# Fitting a nanobody to PTS fructose transporter subunit IIA

A binder that covers a mixed surface must bury nonpolar side chains while leaving nearby charges with water or a partner. The site on PTS fructose transporter subunit IIA from Peptoniphilaceae posed this problem, with leucines and methionines lying among glutamates and arginines. All structures and binding effects here were computed, not measured, and may be mistaken.

Target sequence: MAIITENGILLNQKFSNKKEVLRKLSELSVELGISSSKNEVFKSYVDRENEGLTGMMNNFAIPHAKSSSVKTAQILFIRNENDIEDWETLDESKVNLIISLLIPEDNNEEHLKLLANISRKLMNEENIEILKNAKTKDEILKLLSII

Starting nanobody: QVQLVESGGGLVQPGGSLRLSCAASGFTPAEDFYRTMGWFRQAPGQGLEAVAAIAVFYGNTYYADSVKGRFTISRDNSKNTLYLQMNSLRAEDTAVYYCAAISKLTRRFNVKWDYWGQGTLVTVSS

In silico complex, binder last:
């Protein structure tokens, strides 16, 4: 199971583009003690983006990094106030909800299971509405902690 | 040991219909959320042309302009089988049709596809 904490939840953000978000996620991973190198985590995010879409549907994206610098599997969450126009999605919706995975390098099969579980939960529009409208981080924690 | 096997090709008159099938094996269930499958075709003397694609887990579909409104891509999750329903067939649809798969989510045809079937011939002729 991946871990999510209140400090890994950022609301009311105003990032302009995908790269800014990935840099912030990388920085946050070090600030929270999840990883030992923001540059290695950022490279992993970028490498993954070059391998295929992480923008899914219903305004969400699941960027993920797999790196030896990541100590434990973790979820970070960002809600952006504006749409991020350069994040391509399967349904052409605009990304403003970011649910990110950070995975230690030796967890390939667990990585796929986590992505599948997150994706399945977020295909439910009721869950998306909770994430879009949550007033507190606790509401987001409650939804994402059972992944 | 991923394997894609097409079937359903044949001779059909203009305006007719065919349904192609692609039986897929060797994928693990977890891979479905990362998988895109599609159909490509190659007419005699021509390059490979994209036809249609589907995100296996999410169900989103994508079509080449030349086939929009006439062809429908679908998947039967219970049989792990990809279909291409071809209606209102024209002589220019004559080609060998290939099933393909990639272990990435994409809306784009012009990427490297990892797995390919051997093809099934469709001939549209009077």
């Amino acid at each position: 199971m991946a871990i999510i904490t209140e400090n890994g939840i950022l609301l009311n953000q105003k990032f302009s583009n995908k790269k800014e978000v990935l840099r912030k996620l990388s920085e946050l991973s070090v600030e929270l003690g999840i990883s030992s190198s923001k540059n290695e985590v950022f490279k992993s995010y970028v490498d993954r983006e070059n391998e295929g879409l992480t923008g899914m549907m219903n305004n969400f994206a699941i960027p993920h990094a797999k790196s030896s610098s990541v100590k434990t599997a973790q979820i970070l969450f960002i809600r952006n106030e504006n749409d991020i126009e350069d994040w391509e999605t399967l349904d052409e919706s605009k990304v403003n909800l970011i649910i990110s995975l950070l995975i230690p390098e030796d967890n390939n099969e667990e990585h796929l299971k986590l992505l599948a579980n997150i994706s399945r939960k977020l295909m439910n529009e009721e869950n998306i509405e909770i994430l879009k409208n949550a007033k507190t981080k606790d509401e987001i924690l409650k939804l994402l902690s059972i992944i | 040991q991923v394997q894609l096997v097409e079937s359903g090709g044949g001779l059909v008159q203009p305006g007719g219909s065919l349904r192609l099938s692609c039986a897929a094996s060797g994928f693990t269930p977890a891979e479905d959320f990362y998988r895109t499958m599609g159909w490509f075709r190659q007419a005699p003397g021509q390059g490979l042309e994209a036809v249609a694609a589907i995100a296996v887990f999410y169900g989103n579909t994508y079509y080449a302009d030349s086939v929009k409104g006439r062809f429908t891509i679908s998947r039967d999750n219970s049989k792990n089988t990809l279909y291409l329903q071809m209606n209102s067939l024209r002589a220019e649809d004559t080609a060998v049709y290939y099933c393909a798969a990639i272990s990435k989510l994409t809306r784009r045809f012009n990427v490297k596809w990892d797995y390919w079937g051997q093809g099934t011939l469709v001939t549209v002729s009077s």

Numbering runs sequentially along each chain, without an antibody scheme. Every mutation was made in the nanobody, and each mutant was built on and compared with the best design so far.

## The aromatic contacts and the rim of CDR2

The first mutant, with glycine in place of both Tyr34 and Lys104, was predicted to be severely damaging. Tyr34 had rested against the target's Leu112 and Leu115, and Lys104 against its Glu51 and Gly52. The mutant could not be placed reliably on the target. Lost packing or a looser backbone might have been responsible, at either position.

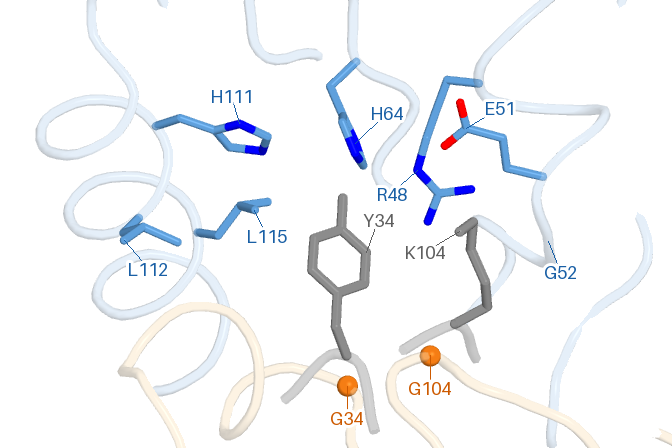
Glycine in place of Tyr34 and Lys104 near target Glu51, Gly52, Leu112 and Leu115, with old side chains gray, new ones orange and target residues blue. The close-ups each come from a single predicted structure, whose polar contacts are dashed; the text goes by what most predictions agree on, which may be fewer bonds.

Methionine in place of Phe33, with arginine in place of Tyr58, was far inferior by the score and gave no dependable complex. Phe33 had touched target Leu115 and Ala116. Tyr58 had nestled among target Met56, Met57, Leu90 and Met123 while hydrogen-bonding to Ser119, a largely nonpolar setting probably ill suited to a charge.

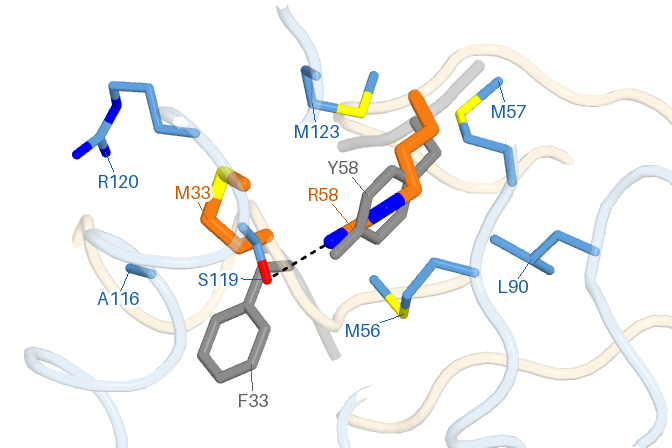
Methionine in place of Phe33 and arginine in place of Tyr58, near target Met56, Ala116, Ser119 and Met123.

Alanine in place of Asn60 was predicted to be advantageous and was carried forward. It gave up a hydrogen bond to the backbone of target Leu90 but still lay against that residue, which the binder's Ala55 now reached too. The smaller side chain may have let CDR2 settle closer.

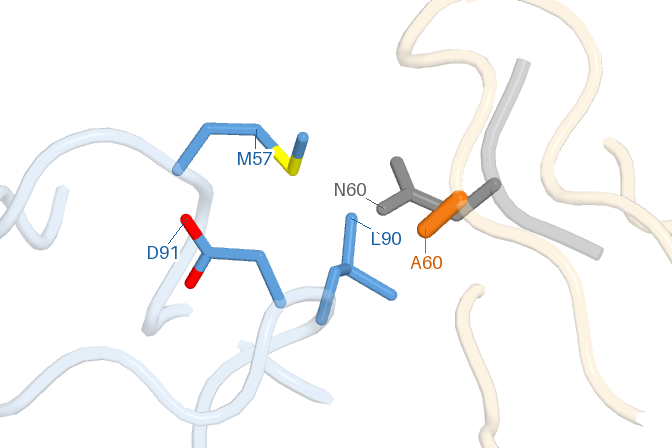
Alanine in place of Asn60, beside target Met57, Leu90 and Asp91.

## CDR3 and the margins of the interface

Combining glycine in place of Lys104 with phenylalanine in place of Thr106 was predicted to be highly damaging. Lys104 had met target Glu51 and Gly52, while Thr106 had only grazed target Leu53. No convincing arrangement emerged for the mutant. Both mutants containing Gly104 had fared badly, although neither isolated it.

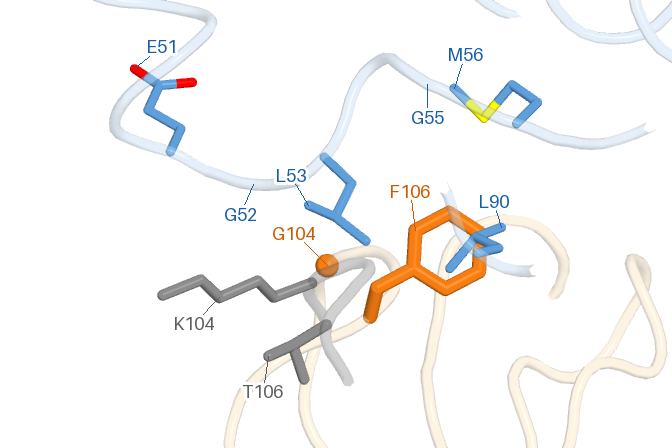
Glycine in place of Lys104 and phenylalanine in place of Thr106, overlaid on the earlier design's pose near target Glu51, Gly52 and Leu53.

Aspartate in place of Glu31 was predicted to be tolerated, without a gain, and was not kept. Neither acid made lasting contact with the target.

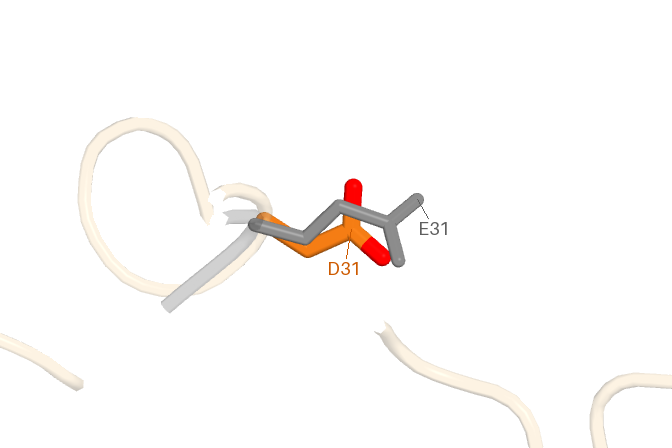
Aspartate in place of Glu31, with no target residue close enough to draw.

Asparagine in place of Ser103 left the score about level and was also set aside. Neither polar side chain engaged the target consistently.

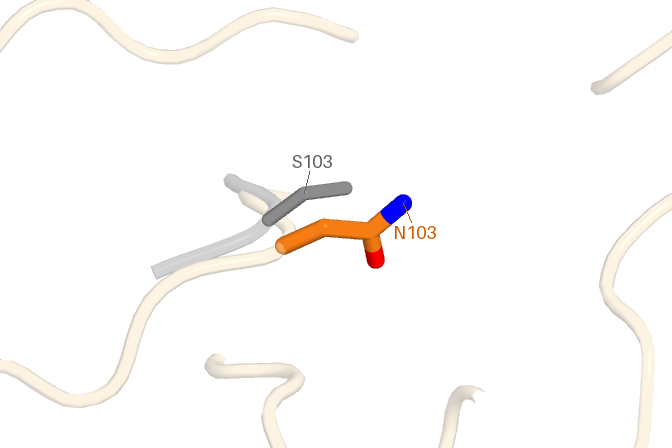
Asparagine in place of Ser103, with no target residue in drawing range.

Aspartate in place of Glu31, now with alanine in place of Thr61, was superior by the score, and both were retained. Since Asp31 alone had been neutral, the gain presumably came from Ala61 or the pairing. The contacts did not explain it: neither position touched the target steadily, and the binder's Tyr62 lost its hydrogen bond to the backbone of target Leu90.

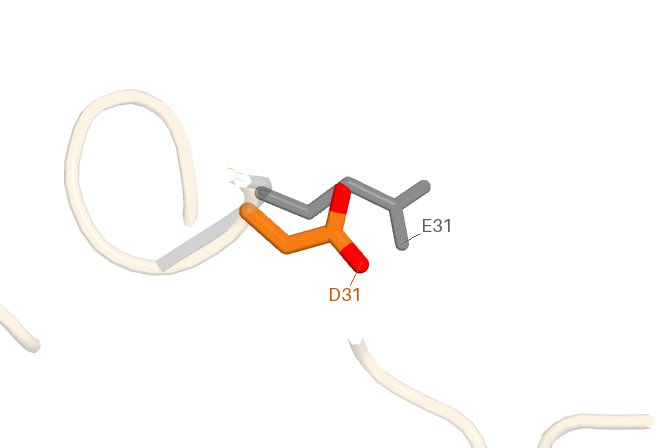
Aspartate in place of Glu31 in the double mutant, with no target residue near enough to show.

With isoleucine in place of both Leu105 and Thr106, the design was far inferior by the score. Position 105 kept its backbone hydrogen bond to target Leu53 and its contact with Met56, and added packing against Leu53 and Leu90. Position 106 still only brushed the surface. Elsewhere, the binder's Tyr34 gained contact with target Leu112, while Lys104 lost target Gly52. Isoleucine's branching near the backbone might have strained the loop at 105, but the contacts offered no clear cause.

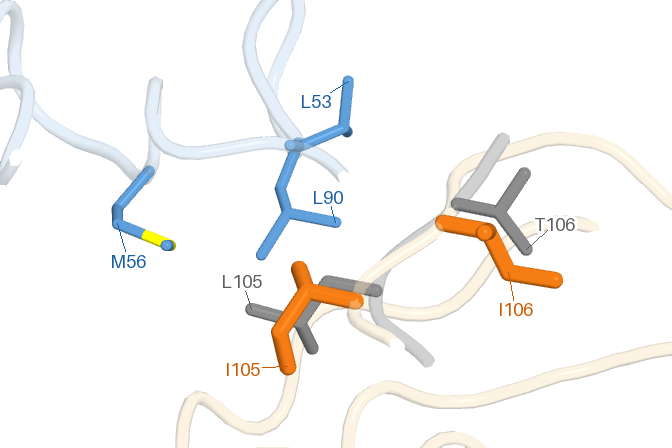
Isoleucine in place of Leu105 and Thr106, beside target Leu53, Met56 and Leu90.

## The charged patch around target Arg48 and Glu51

Glutamate in place of Tyr34, with arginine in place of Lys104, was predicted to be tolerated but no better, so the pair was dropped. Glu34 kept the tyrosine's contact with target Leu115 and formed a salt bridge with Arg48. Arg104 traded contact with target Gly52 for packing against Glu51 and a hydrogen bond to its backbone. The new polar bonds may only have repaid the cost of shedding water.

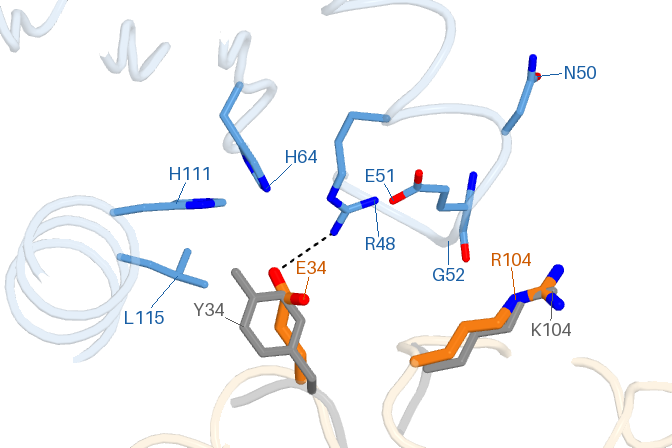
Glutamate in place of Tyr34 and arginine in place of Lys104, near target Arg48, Glu51, Gly52 and Leu115.

Glutamate in place of Tyr34, with aspartate in place of Met37, was predicted to be advantageous, and this mutant became the best design so far. Glu34 again touched target Leu115 and paired with Arg48, now also hydrogen-bonding to His64. Position 37 had no stable target contact before or after, yet it could have influenced loop shape, so neither mutation could take sole credit.

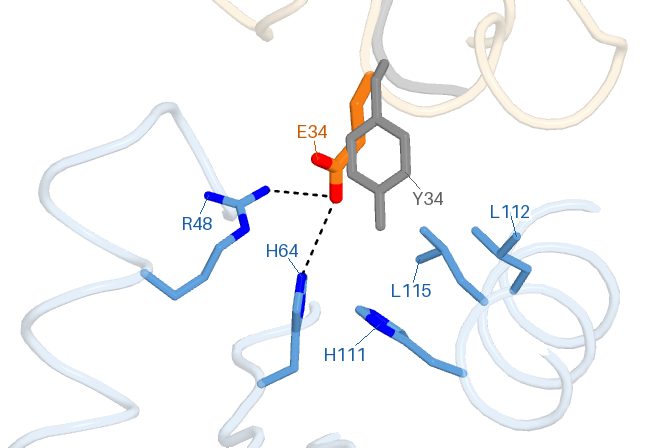
Glutamate in place of Tyr34, near target Arg48, His64 and Leu115.

Arginine in place of Glu34 scored about the same and was not adopted. It kept the hydrogen bond to target His64, left Leu115, and sat near the like charge of Arg48, but found a salt bridge with Glu51. The binder's Lys104 also gained contact with that glutamate, while Phe33, Phe57 and Tyr58 lost some packing. Offering both charges, this patch could apparently accommodate either in return.

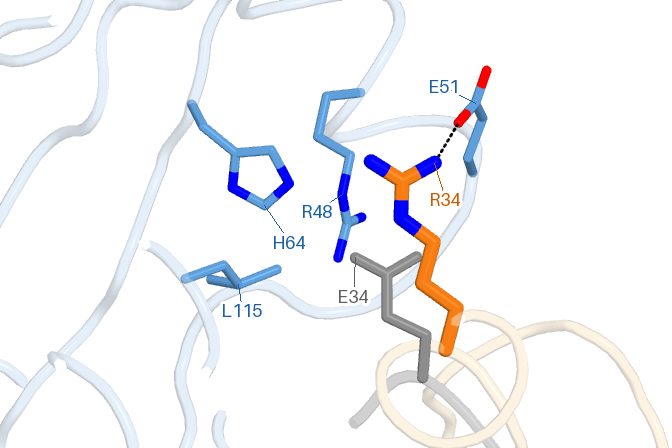
Arginine in place of Glu34, among target Arg48, Glu51, His64 and Leu115.

## The target's Leu90 loop and Ser119 helix

Tyrosine in place of Ala60 was inferior by the score. The ring stayed against target Leu90 but exchanged Met57 for Asp91. New contacts from the binder's Lys104 to the backbone of target Glu51, and from Arg107 to target Leu53, did not compensate. Position 60 may have had little room for bulk.

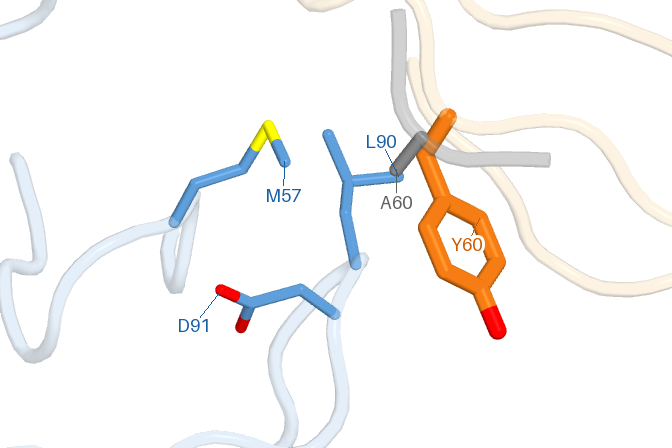
Tyrosine in place of Ala60, beside target Met57, Leu90 and Asp91.

Glutamate in place of Tyr58 was predicted to be severely damaging. It still reached target Leu90 and Met123 but lost Met56, Met57 and Ser119, including the hydrogen bond. A shorter, charged side chain probably underfilled this greasy pocket and was costly to bury.

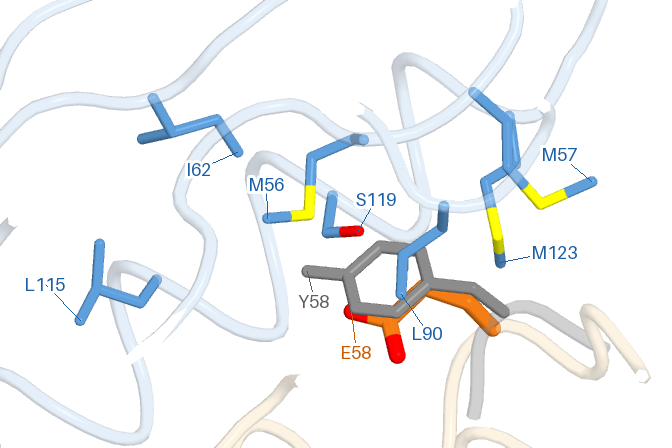
Glutamate in place of Tyr58, among target Met56, Met57, Leu90, Ser119 and Met123.

Methionine in place of Phe33 was superior by the score and was kept. It held on to target Leu115 and Ala116 but not Ser119. The binder's Lys104 gained contact with target Glu51, whereas Glu34 lost target His64 and Leu115, and Ala60 lost target Met57. A flexible chain may have suited the helix better, though the contacts did not establish this. The result also cast suspicion on Arg58 in the earlier mutant containing Met33.

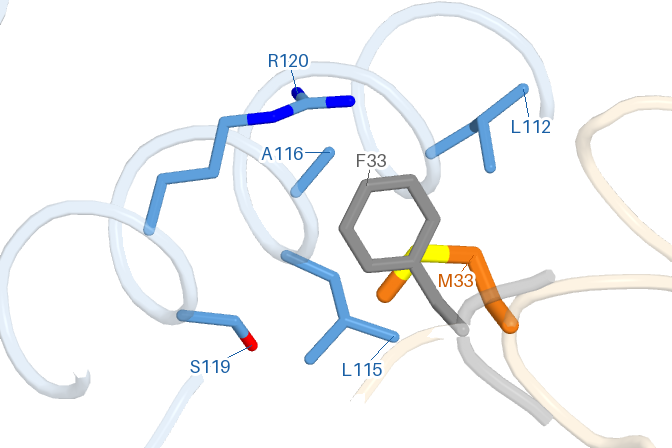
Methionine in place of Phe33, near target Leu115, Ala116 and Ser119.

Serine in place of Ala60 was predicted to be tolerated without benefit, so alanine stayed. Serine kept contact with target Leu90 and lost Asp91, consistent with size mattering more than polarity here.

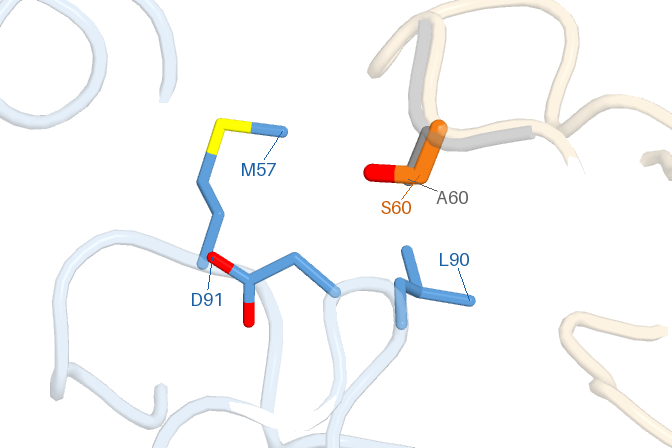
Serine in place of Ala60, beside target Met57, Leu90 and Asp91.

## The whole interface

The best design overall carried Asp31, Met33, Glu34, Asp37, Ala60 and Ala61. It was far superior to the starting nanobody by the score, and its interface was modelled with confidence.

Final nanobody: QVQLVESGGGLVQPGGSLRLSCAASGFTPADDMERTDGWFRQAPGQGLEAVAAIAVFYGAAYYADSVKGRFTISRDNSKNTLYLQMNSLRAEDTAVYYCAAISKLTRRFNVKWDYWGQGTLVTVSS

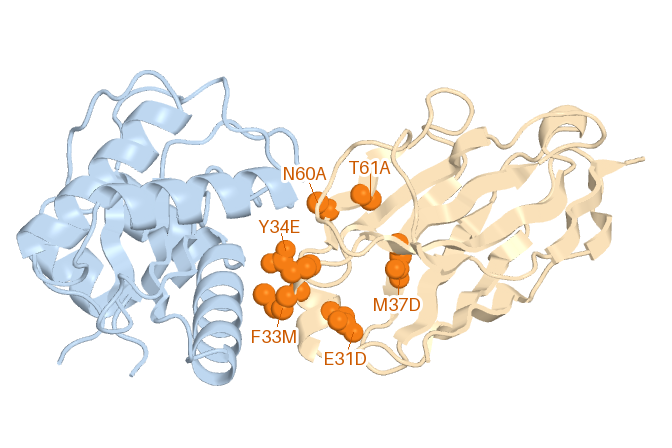
The final complex, with the target pale blue, the binder pale orange and side chains differing from the start as orange spheres.

The predictions favored a binder with tyrosine at 58, packed among target Met56, Leu90 and Met123 and hydrogen-bonded to Ser119. They preferred a small residue at 60 beside target Leu90, and methionine over phenylalanine at 33 against target Leu115 and Ala116. Position 34 accepted glutamate paired with target Arg48 or arginine paired with target Glu51. Asp31, Asp37 and Ala61 arrived in favorable pairs of mutations but had no steady contacts.

In CDR3, Lys104 lay against target Glu51 and Gly52, and Leu105 joined nonpolar packing to a backbone hydrogen bond with target Leu53. Arg107 and Arg108 formed salt bridges with target Glu92 and Glu88, respectively, while Phe57 of CDR2 covered the target helix from Ala116 to Met123, though these three were never varied. The predictions argued against charge at 58 and a large ring at 60 and, on the weaker evidence of double mutants, against glycine at 104 or isoleucines at both 105 and 106.